A phenylalanine on a loop of bacterial acylphosphatase, the target here, marks one end of the site that a 63-residue minibinder is modelled to cover. Beside it lie a target helix bearing two more phenylalanines and a methionine, and a glycine-containing loop with accessible backbone.

The target's sequence is: MVRFYFRFTGRVQGVGFRFFVAMNAERCHLTGWVKNMSDGSVTAEVQGTRVEIEKFLNLIQTGNRFVRVDEIEKEERPYEENEKRFHVRY

The binder starts as: QRPPTADELMREARRRYGAVLPFLPRELRRRAFEEFMRAVRGYPEDFRRRMRAWLRRRLGLDV

The predicted pose of the binder on its target:
Amino acid sequence: MVRFYFRFTGRVQGVGFRFFVAMNAERCHLTGWVKNMSDGSVTAEVQGTRVEIEKFLNLIQTGNRFVRVDEIEKEERPYEENEKRFHVRY
Amino acid sequence: QRPPTADELMREARRRYGAVLPFLPRELRRRAFEEFMRAVRGYPEDFRRRMRAWLRRRLGLDV
């Protein structure tokens, strides 16, 4: 079990991206959070197996007419033992 | 290139969101619906009407 922080830049706010992240995290059995930042980026922390996190990233970084992910910053973080759900933070 | 049709837009929306929408936590569904509808406000009315109906059904909302 590992935990990562991510920062997504591009056309990622106001286009349903936070909720797309949350839906795919739940589908991949990940816990953590996702948040819109005042600079226009979206940040998240996700934890689970490396395989599930890699699947999650492949699902969310694919662009479409509504969302464009230009850059993804990644940083490992300490695992949170008591985290049971994935949350959208405000 | 020419603008996408409502059919093309709905096909893309179903492809991207169809399998994952049921995983959206129940307490977030109304807010997510509002943001999705805001995100497509600049698109043709027939697409927006179809998207609203589809999201309402997939999320189980009374809107």

All structures and effects on binding described here come from computation, and none has been measured. Each step mutates the working design, meaning the best binder so far.

What happens with E12L and V20G, both in the binder's first helix? The pair scores far below the starting design. E12 forms a salt bridge and a backbone hydrogen bond with target R65, while V20 rests against target F20, M23 and R27. The variant cannot be placed reliably, but leucine has no charge to pair with arginine and glycine has no side chain to pack, so either may contribute.

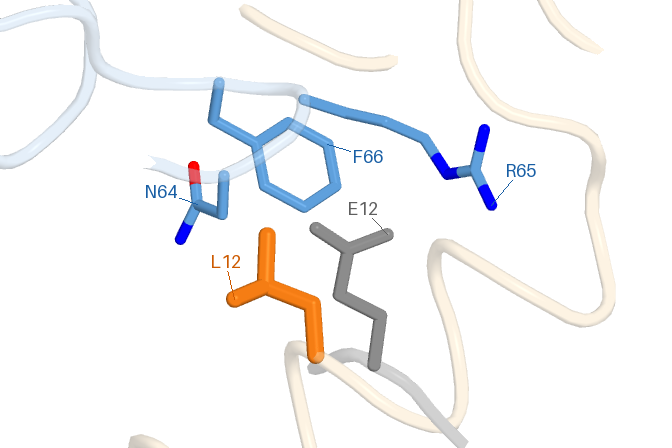
E12L is shown near target N64, R65 and F66, with the old side chain gray, the new one orange and the target's residues blue. Dashes in these pictures mark polar contacts in a single prediction; the text counts only contacts that most of the models share.

How does V20G fare alongside F23P? This combination is predicted to impair binding severely. Binder F23 lies across target M23, E26 and R27, next to the patch V20 covers. No dependable pose emerges. Both mutations remove hydrophobic surface, and glycine and proline may also unsettle the end of the first helix.

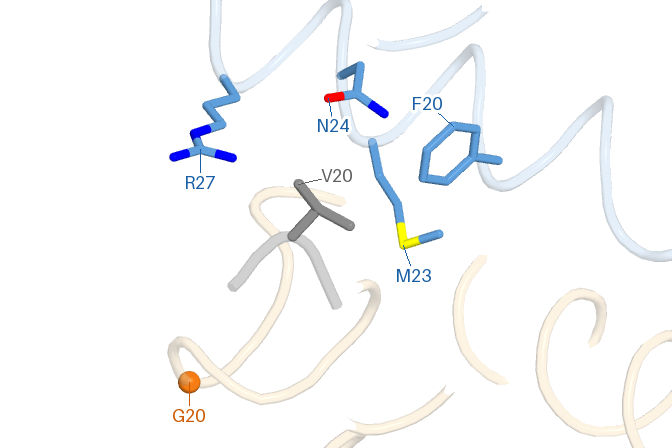
V20G appears with target F20, M23, N24 and R27.

And if V20G comes with R31A? The variant scores below the working design. From the second helix, R31 touches target F19 and hydrogen-bonds to target Y90, a reach that alanine lacks. The new contacts are uncertain, and since V20G never appears alone, its share of these losses is unknown.

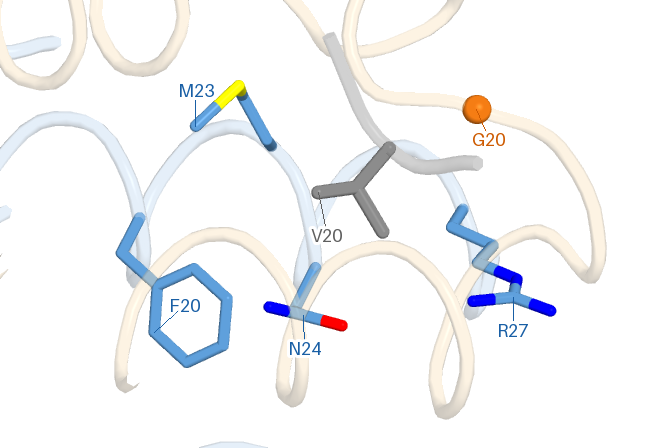
Target F20, M23, N24 and R27 are drawn around V20G.

What do L9W and R16L do in the first helix? Together they are predicted to be deleterious. L9 only grazes target R65 and F66, whereas R16 lies against target F20 and N64 and hydrogen-bonds to the backbone of T62. Leucine cannot keep that bond and tryptophan may crowd the loop, though there is no trustworthy pose to check either idea.

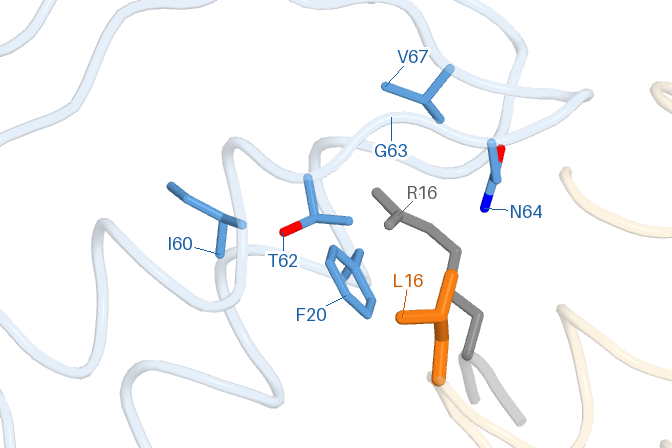
R16L is shown with target F20, I60, T62, G63, N64 and V67.

Where do V20W and F23L leave the binder? It scores below the working design. The mutations move aromatic bulk from position 23 to position 20, both of which face target M23 and R27. The variant's placement is unresolved; tryptophan may be too broad for valine's space, and leucine may cover less of the target helix than phenylalanine.

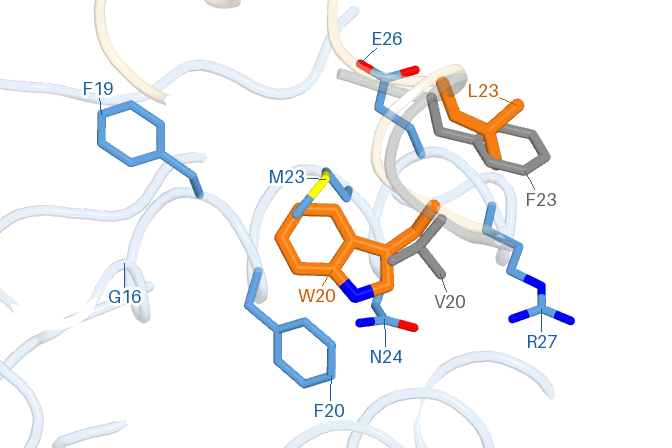
V20W and F23L appear among target residues including F20, M23, E26 and R27.

What about V20N with Y43E? A large impairment of binding is predicted. Y43, in a binder loop, leans on target F66, so both mutations put polar groups where the binder meets hydrophobic side chains. Burying such groups without partners is costly, a plausible explanation although the variant has no clear binding mode.

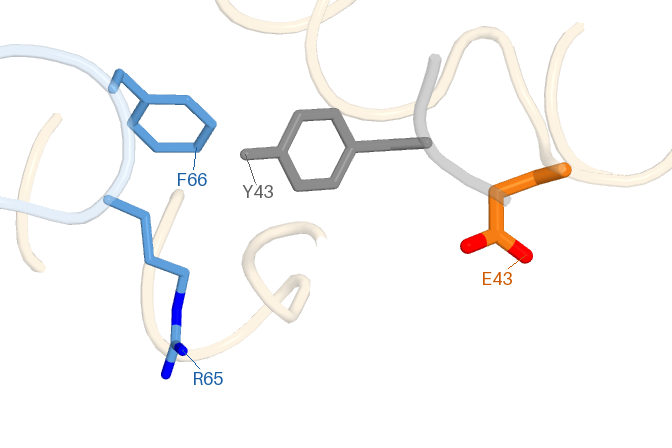
Y43E is shown beside target R65 and F66.

How does the second helix respond to A32L and E35Q? The result scores far below the working design. A32 sits against target F19, and E35 forms a salt bridge with target R18 and a hydrogen bond to the backbone of G14. Leucine may crowd the ring, and glutamine gives up the charge, but the new geometry is too uncertain to say more.

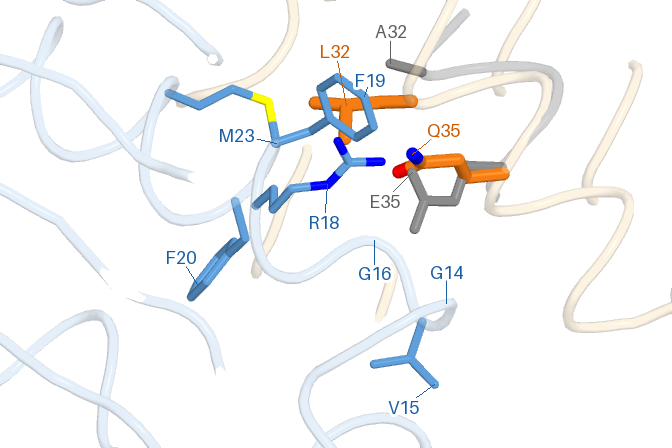
A32L and E35Q are drawn with target residues including G14, G16, R18 and F19.

What follows from L21A and L28Q? They are predicted to be strongly deleterious, leaving the starting sequence as the working design. L21 in the first helix contacts target M23, and L28 in the second contacts target V88. Shortening one and making the other polar probably thins the hydrophobic contact, though no reliable structure shows this.

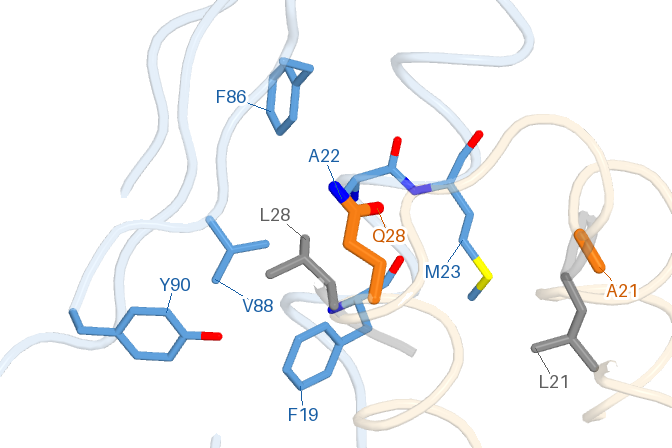
L21A and L28Q appear with target residues including F19, M23, V88 and Y90.

What happens when R16Y is paired with E35Q? The pair scores far above the working design and replaces it. Y16 trades arginine's bond to target T62 for hydrogen bonds to the backbone of target V15 and G16, and its ring reaches F66 and V67 as well as F20 and N64. Q35 loses the salt bridge and touches only target G14. The binder shifts, bringing L9 onto target R65 and Y17 onto target F66. An aromatic ring plausibly suits this hydrophobic cluster, but the step does not isolate it.

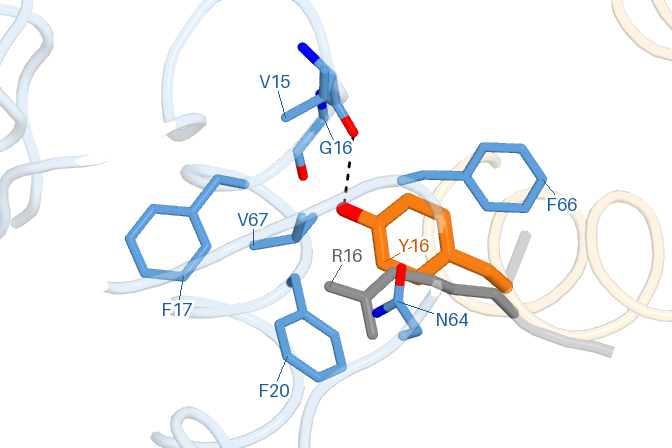
R16Y is shown among target V15, G16, F17, F20, N64, F66 and V67.

How do Y17K and A39G affect this design? They are predicted to impair binding greatly. Lysine removes the ring that now meets target F66. A39 hardly reaches the target, so any cost of glycine may come from loosening the second helix. Both are inferences, as the variant has no well-defined pose.

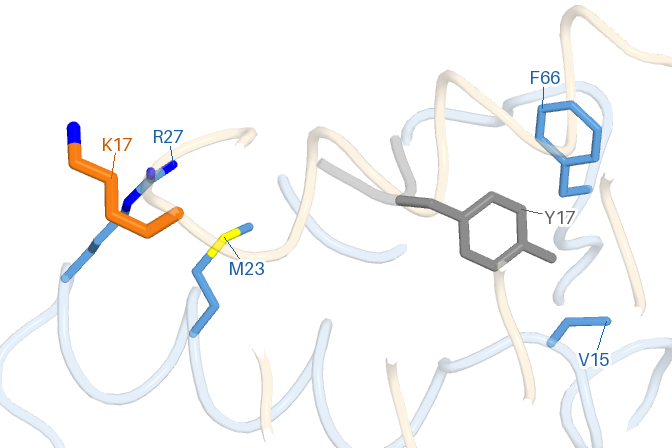
Y17K appears with target V15, M23, R27 and F66.

What comes of Y16F with R31E? This step is predicted to be beneficial, and both mutations are carried forward. Lacking the hydroxyl, F16 loses the backbone hydrogen bonds and settles against target G63, N64 and F66. R31 has no stable target contact by this stage, whereas E31 forms a salt bridge with target R18, touches F19 and hydrogen-bonds to Y90. Giving R18 an acidic partner again may help, but the binder also shifts and its Y17 gains a hydrogen bond to target N64, so the credit cannot be assigned.

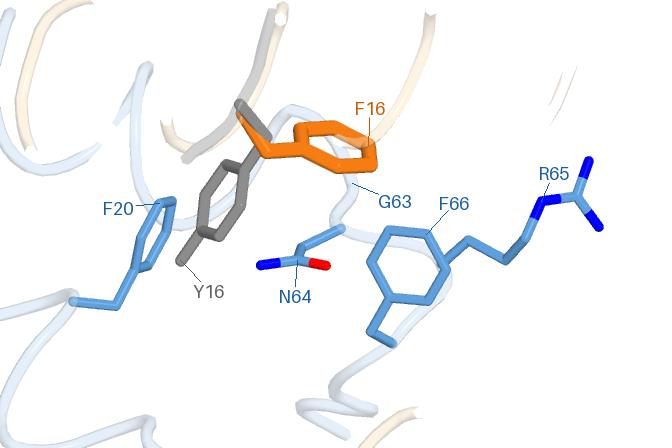
Y16F is drawn with target F20, G63, N64, R65 and F66.

Where do F16K and Y43H lead? The variant scores far below the working design. Both original rings contact target F66, and Y43 also hydrogen-bonds to the backbone of target R65. The replacements cannot be located with confidence, but they probably cover F66 less well, and lysine brings a positive charge toward a loop that already carries one.

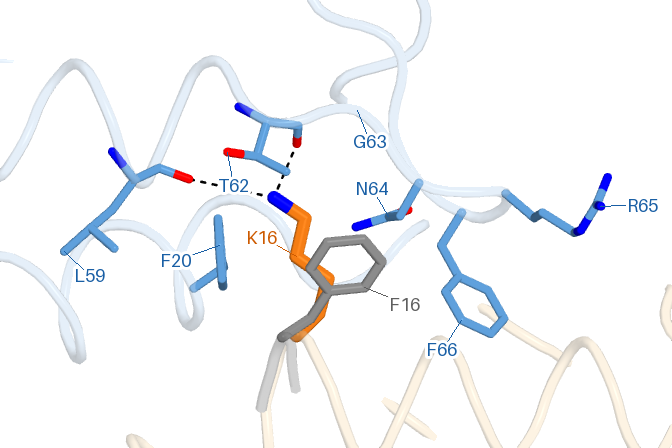
F16K is shown near target residues including F20, G63, N64, R65 and F66.

What is the effect of Y17I and V40F? They are predicted to be highly deleterious. Y17 touches target F20 and F66 and hydrogen-bonds to N64, while I17 keeps no consistent contact. F40, in the second helix, meets target F66 just as valine does. The binder shifts, parting E12 from target R65 and V20 from target M23. Lost reach at 17, extra bulk at 40, or both could be responsible.

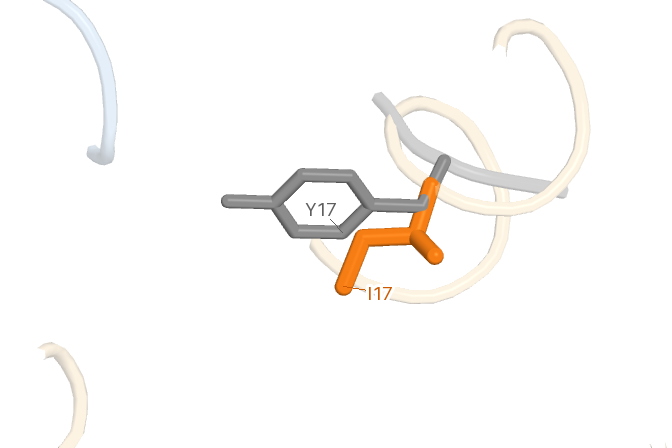
Y17I is shown with no target residue near enough to be drawn.

How does the binder take V20W and L21W? Binding is predicted to be sharply impaired. Both original side chains rest on target M23, and V20 also meets target R27. No reliable pose is found, but two adjacent tryptophans may overfill the space against the target helix, consistent with the earlier step containing V20W.

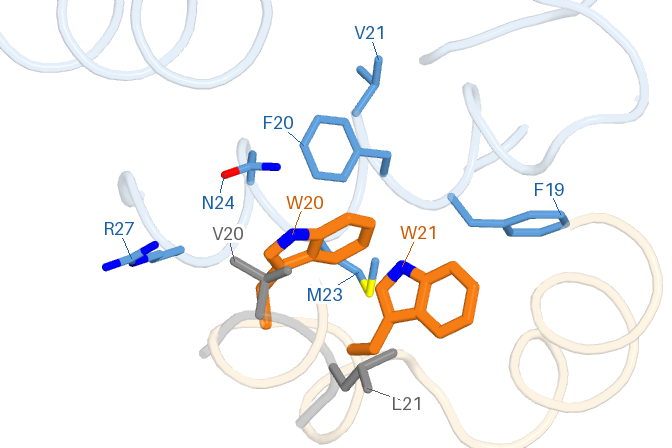
V20W and L21W appear with target F19, F20, V21, M23, N24 and R27.

What do F36Q and R38Y do in the second helix? They score far below the working design. F36 presses against target G16 and F19, whereas Q36 only brushes the surface, and neighbouring binder Q35 loses a hydrogen bond to the backbone of target G16. Position 38 makes little contact with either side chain, so the lost phenylalanine is the likelier cause, though it is not tested alone.

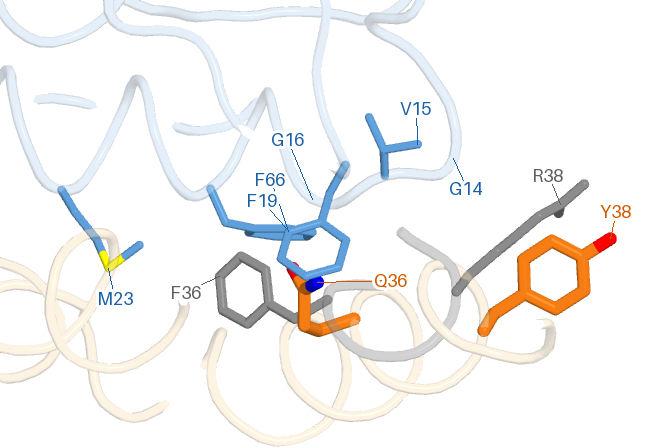
F36Q and R38Y are drawn with target G14, V15, G16, F19, M23 and F66.

What happens with V20M and Q35E? The pair is predicted to improve binding and enters the working design. M20 gives up valine's contact with target R27 but spans target F19, F20 and M23, perhaps because a flexible hydrophobic chain can follow that surface. E35, the original residue, regains its salt bridge with target R18 and hydrogen-bonds to the backbone of both V15 and G16. Elsewhere, binder F16 picks up target F20 as Y17 loses its contacts with target F20 and N64. Either mutation, or both, may supply the gain.

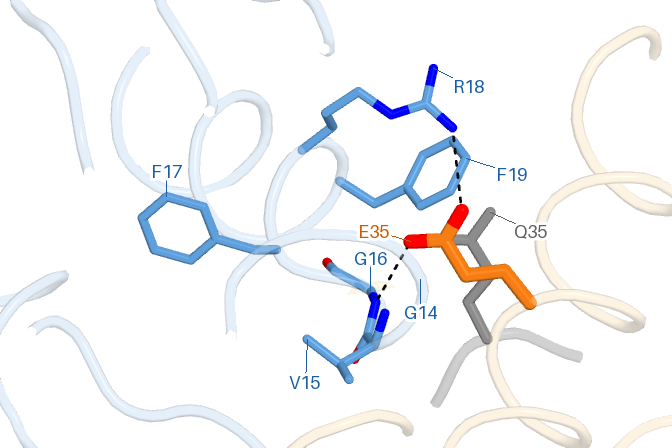
Q35E is shown beside target G14, V15, G16, F17, R18 and F19.

Which design is best overall? It is this last one, which scores far above the start and has a confidently predicted interface. Its net mutations are R16F, V20M and R31E.

Its sequence is: QRPPTADELMREARRFYGAMLPFLPRELRREAFEEFMRAVRGYPEDFRRRMRAWLRRRLGLDV

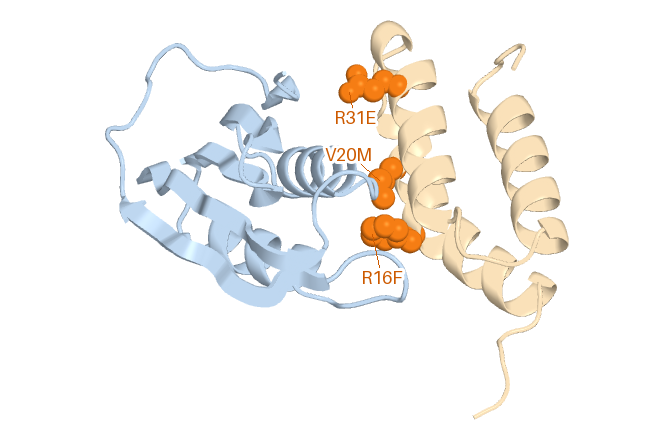
The whole final complex shows the target in pale blue and the binder in pale orange, with side chains that differ from the start as orange spheres.

So what does this target want from a binder? The predictions favor hydrophobic cover for target F66 and for the helical patch of F19, F20 and M23. On the binder, that means aromatic rings at 16 and 17 beside target F66, supported by V40, and phenylalanine at 36 against target G16 and F19. Along the target helix they favor a medium-sized hydrophobic residue such as methionine at 20, with L21, F23, L28 and a small A32 retained.

Around this core, the predictions favor acids facing the target's arginines: binder E12 for R65, and E31 and E35 for R18, with E35 also bonding to the target's loop backbone. Glutamine at 35 is compatible with a gain, so that charge appears dispensable in some settings. They disfavor combinations that put glycine, asparagine or tryptophan at 20, lysine at 16 or 17, or polar residues in place of hydrophobic contacts. Because every step changes two residues, each single-position preference remains an inference.